# Nanobody mutations against a Brevundimonas Rap1a immunity protein domain-containing protein

Target: MSLIAAFAAGLALSASPSPQTDALSDLKPADRADLQCMTLLTAMVGAEQNETTRLTLTSGITYYLGRLQGRTPDVKWVDRLMAYARTEPTAALEANRTRCAGEMQEMGRVMTAAASGG

Starting nanobody, numbered sequentially along the chain: QVQLQESGGGLVQAGGSLRLSCAASGNTKGIFLMGWYRQAPGKEREFVAGITSLGTSYADSVKGRFTISRDNAKNTVYLQMNSLKPEDTAVYYCAAKYIGEEGDYWGQGTQVTVSS

A model of the two together, with the target as the first chain:
């Protein structure tokens, strides 16, 4: 099952920005992008019953956390994620679905190509 | 529809402890974030502690004194409050957030009063 298919079940109702949703404006663009994906995957794993899908989602969470901690180690990223998740409308979180799925598919392709090509 | 029921509030002396409980019933599947908020009279509701499958987070004002935990078998979230201060006096609310839904679900609140 692709991450795009898994994301389709949780489609957001609205994408309208709120004046108080600038919670990520202090982050570097790359950090903001990665936190958005990590948060979406965290929400998806919380609702997921299938073990294989949960492992895939958890692997994605670890991937983004690794990128964030490597690039910006001074931030407590789990705390930041929790703050973002508390205040961000689900529609705004869902708006990142296609990009996040594509990034995870590409990482999967990179891993497969490395195993095949050596 | 989920229902959230808080319990365990009350009056306690400064330096004392209380344990709040929040029992979730109804459609509890899909909850990805549960937490505690508090509201003193005339003030905005403020975050206290939260829990997801990834971990826990705390407001700076309670870090080291409060502990959030979850019993998945009972669909219950707890807030252990130690070293209580008069400024912790508030109505404490349990909240749950679902993926794909606008807004949060809230309990009715439980009063915590810390006397000096």

All structures here are computer models, and every binding outcome is a prediction drawn from them rather than a measurement.

1. Gly55 in CDR2 only grazes the target's Met82, so is Gly55→Ala worth keeping? Yes, predicted binding improves greatly, and this mutant becomes the parent. Ala55 rests against Met82. The added methyl probably supplies hydrophobic contact, and replacing glycine may also steady the loop.

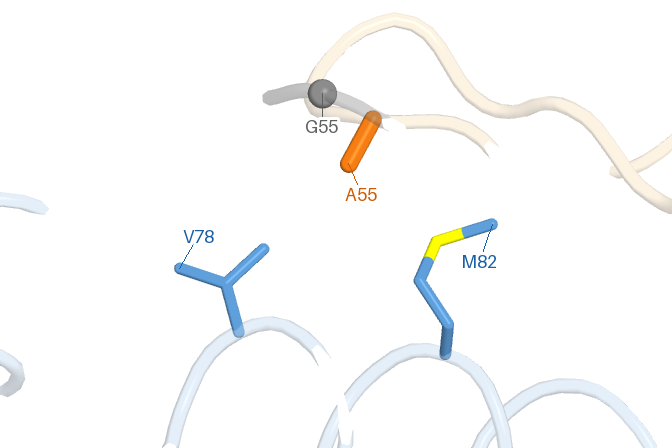
Gly55→Ala beside target Val78 and Met82, with the old side chain gray, the new one orange and target residues blue. Dashes in these pictures mark polar contacts in a single prediction; the text follows the consensus of the predictions, so the two can differ.

2. CDR1's Lys29 lies against target Gln49, CDR2's Ser53 skims Thr42, Val45 and Gly46, and CDR3's Ile99 contacts Ala43, Met44 and Glu94. Is Lys29→Asp/Ser53→Ala/Ile99→Trp an improvement on the parent? No, it is a predicted step backward. Asp29 and Ala53 make little contact, while Trp99 spreads over target Leu40, Ala43, Thr90, Leu93 and Glu94. The nanobody's Tyr37 and Glu101 lose contacts, but no single mutation can be blamed.

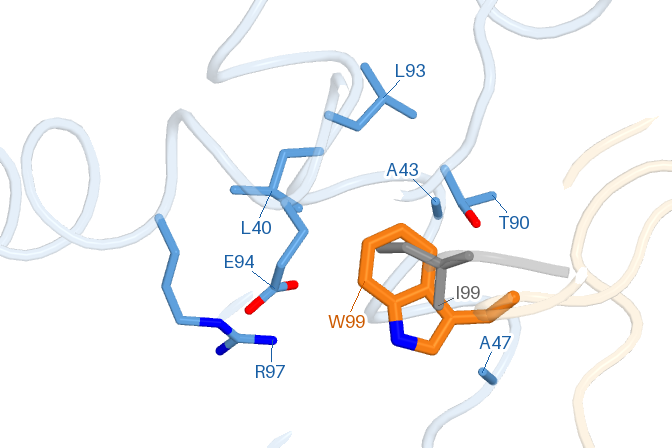
Ile99→Trp among target Leu40, Ala43, Thr90, Leu93 and Glu94.

3. Does Glu102→Gln, at a CDR3 residue that just brushes target Thr90, cost anything? No, predicted binding holds. Gln102 has no consistent target contact, so the charge here seems to matter little.

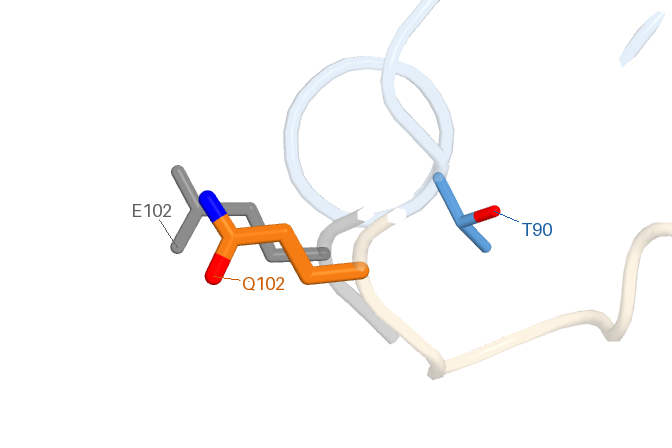
Glu102→Gln near target Thr90.

4. In CDR1, Lys29 meets target Gln49 and Phe32 sits on Ala43. Should Lys29→Met/Phe32→Ile be kept or cut? Cut, since modeled binding worsens. Met29 moves to target Ala47, and Ile32 reaches Thr39, Thr42, Ala43 and Ala85. A branched chain may fit this helical surface less well than a flat ring, though either mutation could be responsible.

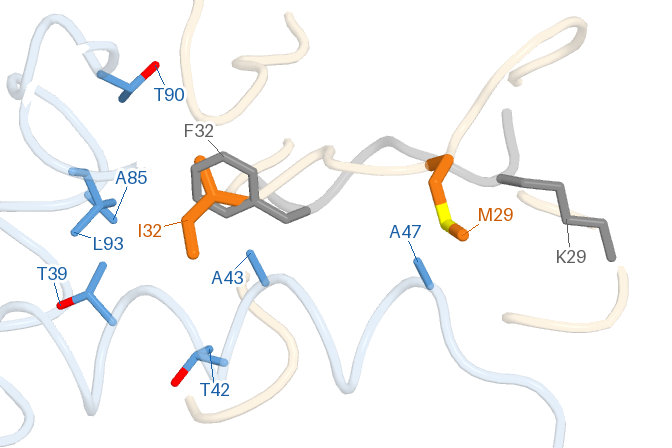
Lys29→Met/Phe32→Ile with target Thr39, Thr42, Ala43, Ala47 and Ala85.

5. What does Ser53→Ala alone do to affinity, given Ser53's faint contact with target Thr42, Val45 and Gly46? It is predicted to leave it about the same. Ala53 still skims Val45 and Gly46, suggesting that the hydroxyl contributes little.

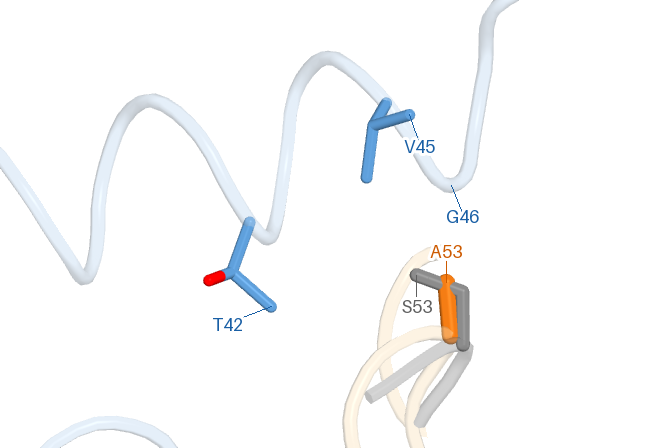
Ser53→Ala beside target Thr42, Val45 and Gly46.

6. Phe32 rests on target Ala43, Ser53 grazes the same helix, and CDR3's Lys97 lies against Arg86 and Thr90. Would Phe32→Trp/Ser53→Phe/Lys97→Gln be worth adopting? No, predicted binding declines sharply. The mutant cannot be placed reliably on the target, so its contacts are unknown. Crowding by the larger rings and loss of the lysine are both possible causes.

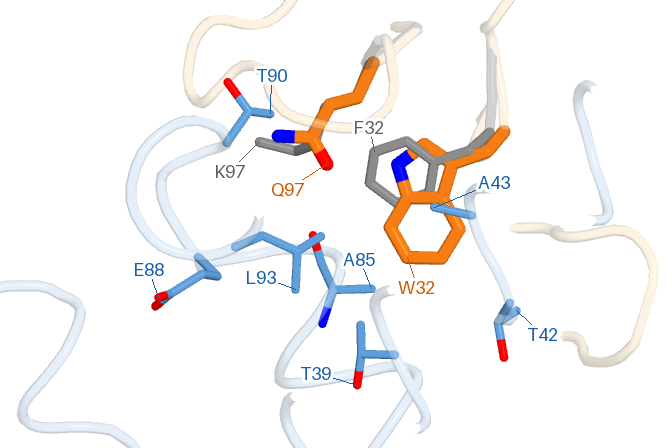
Phe32→Trp and Lys97→Gln laid onto the parent's pose, near target Ala43, Ala85, Glu88 and Thr90.

7. Does Lys29→Asp alone, at the contact with target Gln49, improve on the parent? No, it is predicted to be on par. The shorter Asp29 hardly reaches Gln49, so neither that contact nor the positive charge appears important.

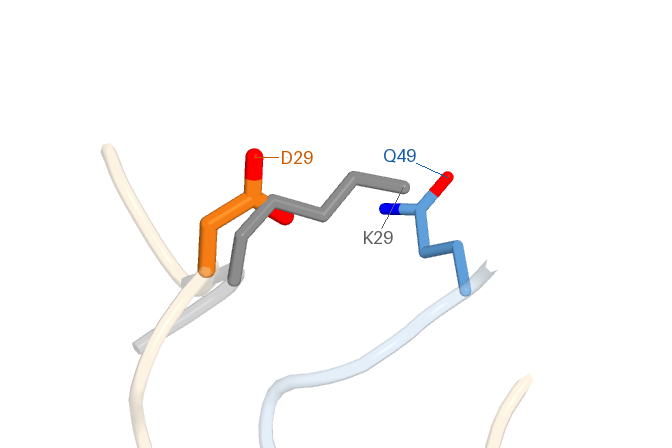
Lys29→Asp beside target Gln49.

8. Phe32 contacts target Ala43, Ala55 contacts Met82, and the backbone of CDR3's Glu101 hydrogen-bonds to Thr90. Is there a cost to Phe32→Met/Ala55→Ile/Glu101→Ser? Yes, a large loss of predicted binding. Ser101 keeps the hydrogen bond, Met32 adds target Ala85 and Leu93, and Ile55 adds Val78 and Leu81, while the nanobody's Leu54 loses Thr42 and Leu81. Losing the ring or crowding CDR2 could each explain the drop.

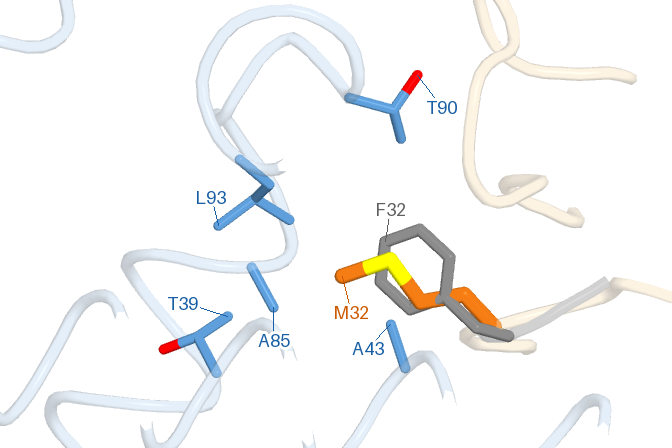
Phe32→Met with target Ala43, Ala85 and Leu93.

9. CDR3's Gly100 lightly touches target Thr90 and Glu94. What is the call on Gly100→Lys? Indifferent, as predicted binding is flat and the parent stays. Lys100 comes close to the target's Arg97, a like charge, with no evident net penalty.

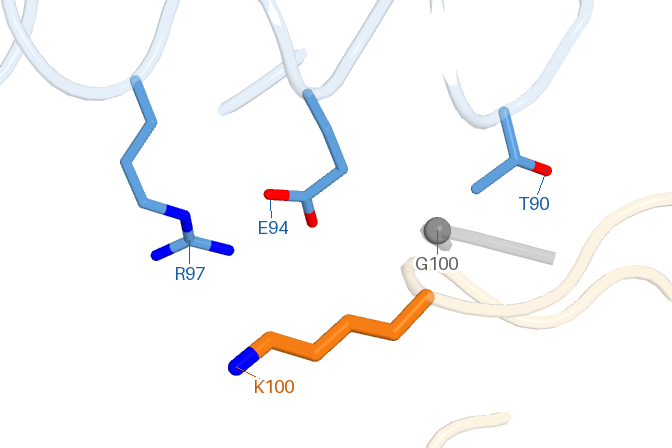
Gly100→Lys near target Thr90, Glu94 and Arg97.

10. CDR1's Gly30 grazes target Ala47, and Ala55 sits on Met82. How does Gly30→Ala/Ala55→Met affect affinity? The prediction hardly moves, so the parent stays. Ala30 has no lasting contact. Met55 reaches target Thr42, Val78 and Leu81, while the nanobody's Leu54 gives up Thr42 and Leu81, so the longer chain may simply take over its neighbor's contacts.

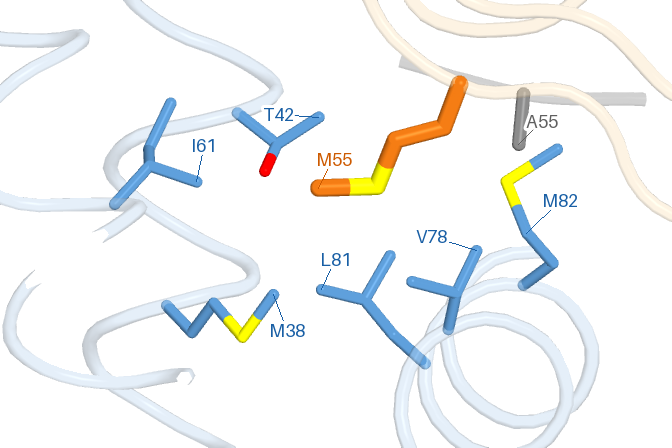
Ala55→Met among target Thr42, Val78, Leu81 and Met82.

11. Ile99 contacts target Ala43, Met44 and Glu94, and Gly100 skims Thr90 and Glu94. Is Ile99→Trp/Gly100→Lys worth keeping? Yes, predicted binding improves, making this the new parent. Trp99 keeps the isoleucine's contacts and adds target Leu40, Ala47, Thr90 and Leu93, while the Lys100 backbone hydrogen-bonds to Thr90. The broad ring plausibly suits this largely nonpolar patch between helices. Yet Lys100 alone was neutral and Trp99 was part of the weaker mutant 2, so the gain may need both.

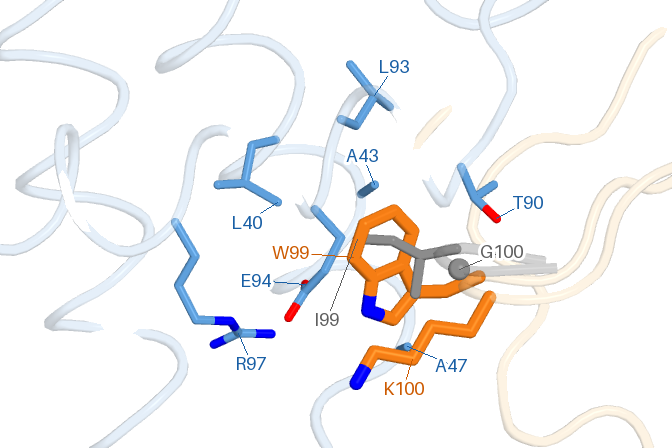
Ile99→Trp/Gly100→Lys with target Leu40, Ala43, Ala47, Thr90, Leu93, Glu94 and Arg97.

12. Phe32 now lies on target Ala43 and Gly46. Is the Phe32→Leu mutant an improvement? No, it is predicted to be a large step backward. Leu32 touches target Thr39, Ala43 and Ala85 but not Gly46. The nanobody also loses Lys63's salt bridge to Asp79 and Glu102's hydrogen bonds to Thr90. This single mutation suggests that phenylalanine's particular size and flat shape help seat the whole interface.

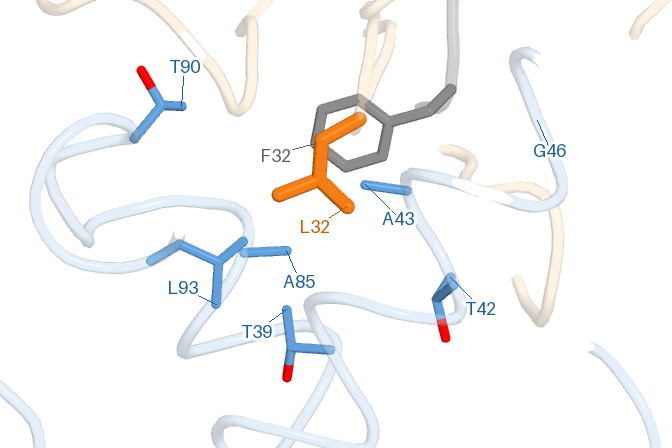
Phe32→Leu with target Thr39, Ala43, Gly46 and Ala85.

13. Gly30 brushes target Ala47, CDR2's Leu54 contacts Val45 and Ile61, and CDR3's Tyr98 grazes Thr90. Does Gly30→Arg/Leu54→Val/Tyr98→Gly cost anything? No, it gains predicted binding and becomes the parent. Arg30 and Gly98 remain marginal, while Val54 fits against target Thr42 and Ile61. The nanobody's Lys97 gains hydrogen bonds to the backbone of Ala85 and Glu88. A snugger CDR2 or a more pliable CDR3 may help, but the credit cannot be divided.

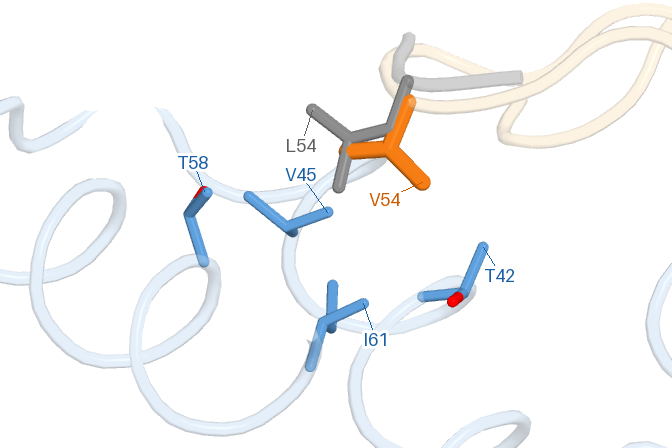
Leu54→Val among target Thr42, Val45 and Ile61.

14. CDR1's Leu33 rests on target Ala85 and Arg86, and Ser53 skims Val45, Gly46 and Arg54. Lys100, though near target Arg97, forms a salt bridge with Glu94. Should Leu33→Val/Ser53→Ala/Lys100→Ile be kept or cut? Cut, because predicted binding worsens greatly. Val33 scarcely reaches Ala85, and Ile100 keeps the backbone hydrogen bond to Thr90 but cannot pair with Glu94. Ser53→Ala was neutral earlier, so the shortened residue 33 and the lost charge are the likelier causes.

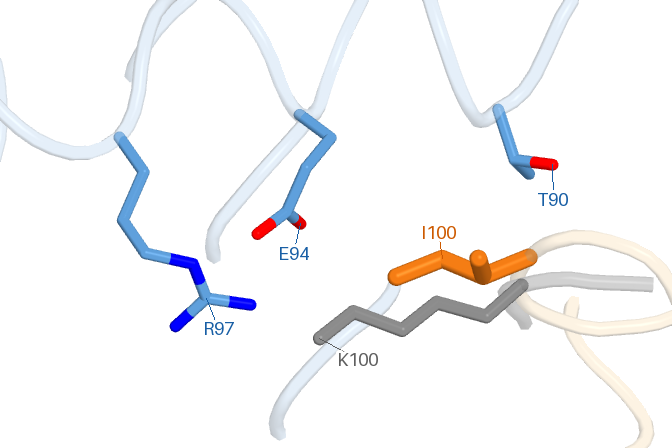
Lys100→Ile near target Thr90, Glu94 and Arg97, with the parent laid onto the mutant's pose.

15. What does Ser53→Trp do, where serine only edges target Val45, Gly46 and Arg54? It leaves expected affinity much as it was, and the parent stays. Trp53 settles against Val45 and Arg54, while the nanobody's Val54 loses Thr42. There seems to be room for a ring, but no net reward.

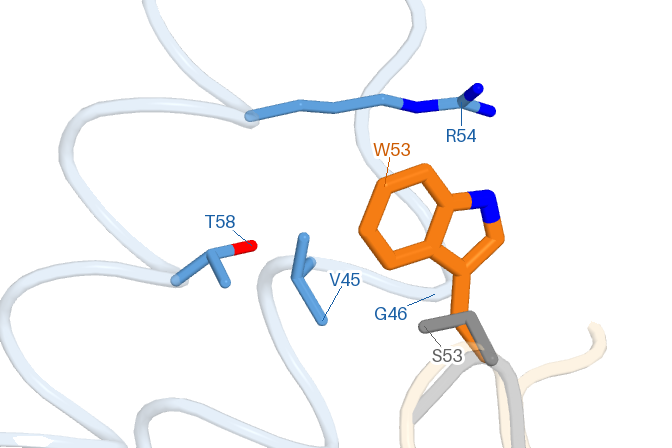
Ser53→Trp beside target Val45, Gly46 and Arg54.

16. CDR2's Ile51 makes only glancing contact with target Met82. Would Ile51→Val be worth adopting? Not especially, since predicted binding barely changes. Val51 is just as peripheral, so the missing carbon probably did little at the interface.

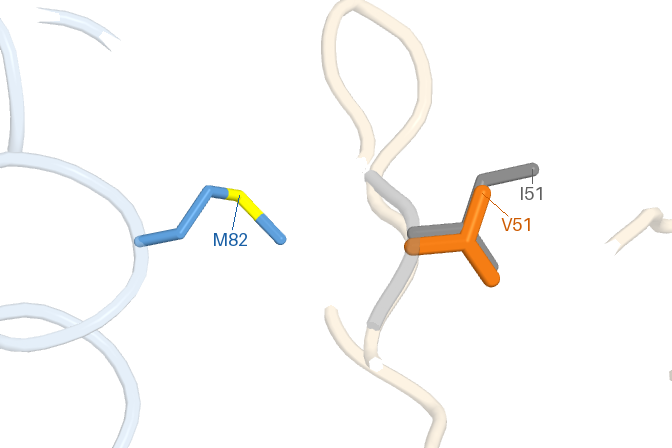
Ile51→Val near target Met82.

17. With Ile51 grazing target Met82 and Ser53 skimming Val45, Gly46 and Arg54, does Ile51→Val/Ser53→Pro improve on the parent? No, modeled binding falls. Pro53 presses on Val45 and Gly46, but the nanobody's Val54 loses Thr42 and Ala55 loses Met82. Because Val51 alone was neutral, the likelier cause is proline reshaping the CDR2 backbone.

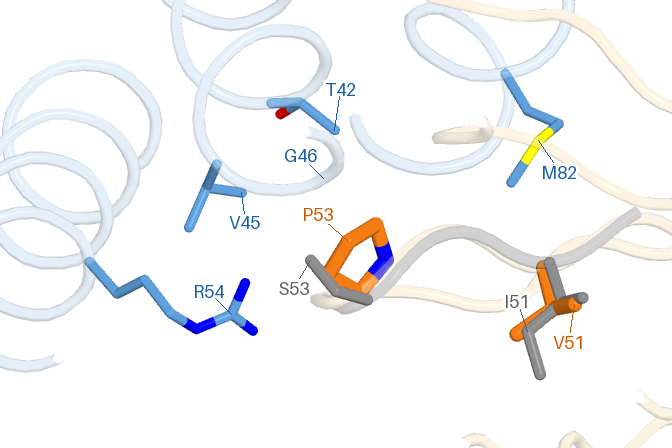
Ile51→Val/Ser53→Pro with target Thr42, Val45, Gly46, Arg54 and Met82.

The best design is mutant 13, which carries Gly30→Arg/Leu54→Val/Gly55→Ala/Tyr98→Gly/Ile99→Trp/Gly100→Lys. It is predicted to bind far better than the starting nanobody, with a confidently modeled interface.

Its sequence: QVQLQESGGGLVQAGGSLRLSCAASGNTKRIFLMGWYRQAPGKEREFVAGITSVATSYADSVKGRFTISRDNAKNTVYLQMNSLKPEDTAVYYCAAKGWKEEGDYWGQGTQVTVSS

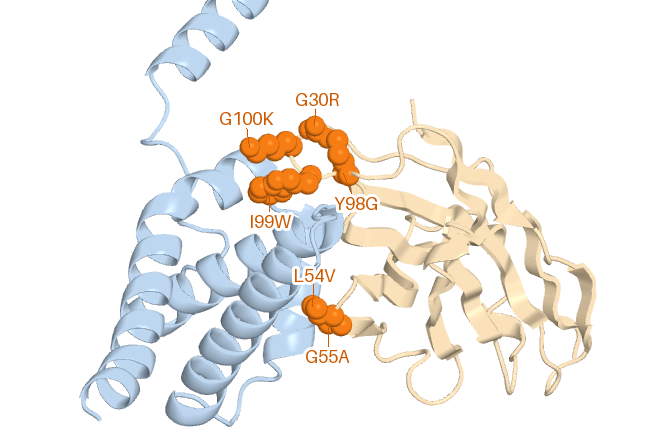
The whole final complex, with the target pale blue, the nanobody pale orange and side chains that differ from the start as orange spheres.

Against this target, the predictions favor close nonpolar packing on its helices. The nanobody's Phe32 belongs over target Ala43 and Gly46, as every mutant replacing it fared worse. Trp99, paired with Lys100, covers the patch around target Leu40, Met44 and Leu93. In CDR2, the clearest gain comes from alanine instead of glycine at 55, against target Met82, with Val54 nearby on Thr42 and Ile61. The nanobody's Leu33 and framework Phe47 lean on target Arg86.

Lysines supply the polar contacts in the final model: Lys97 to the target backbone at Ala85, Arg86 and Glu88, Lys100 to Glu94, and framework Lys63 to Asp79. Nanobody positions 29, 51 and 102 tolerate the single changes tried, and 53 accepts alanine or tryptophan. The predictions argue against replacing Phe32 and, less directly, against proline at 53, a shorter residue at 33, or removing Lys97 or Lys100 from the final design.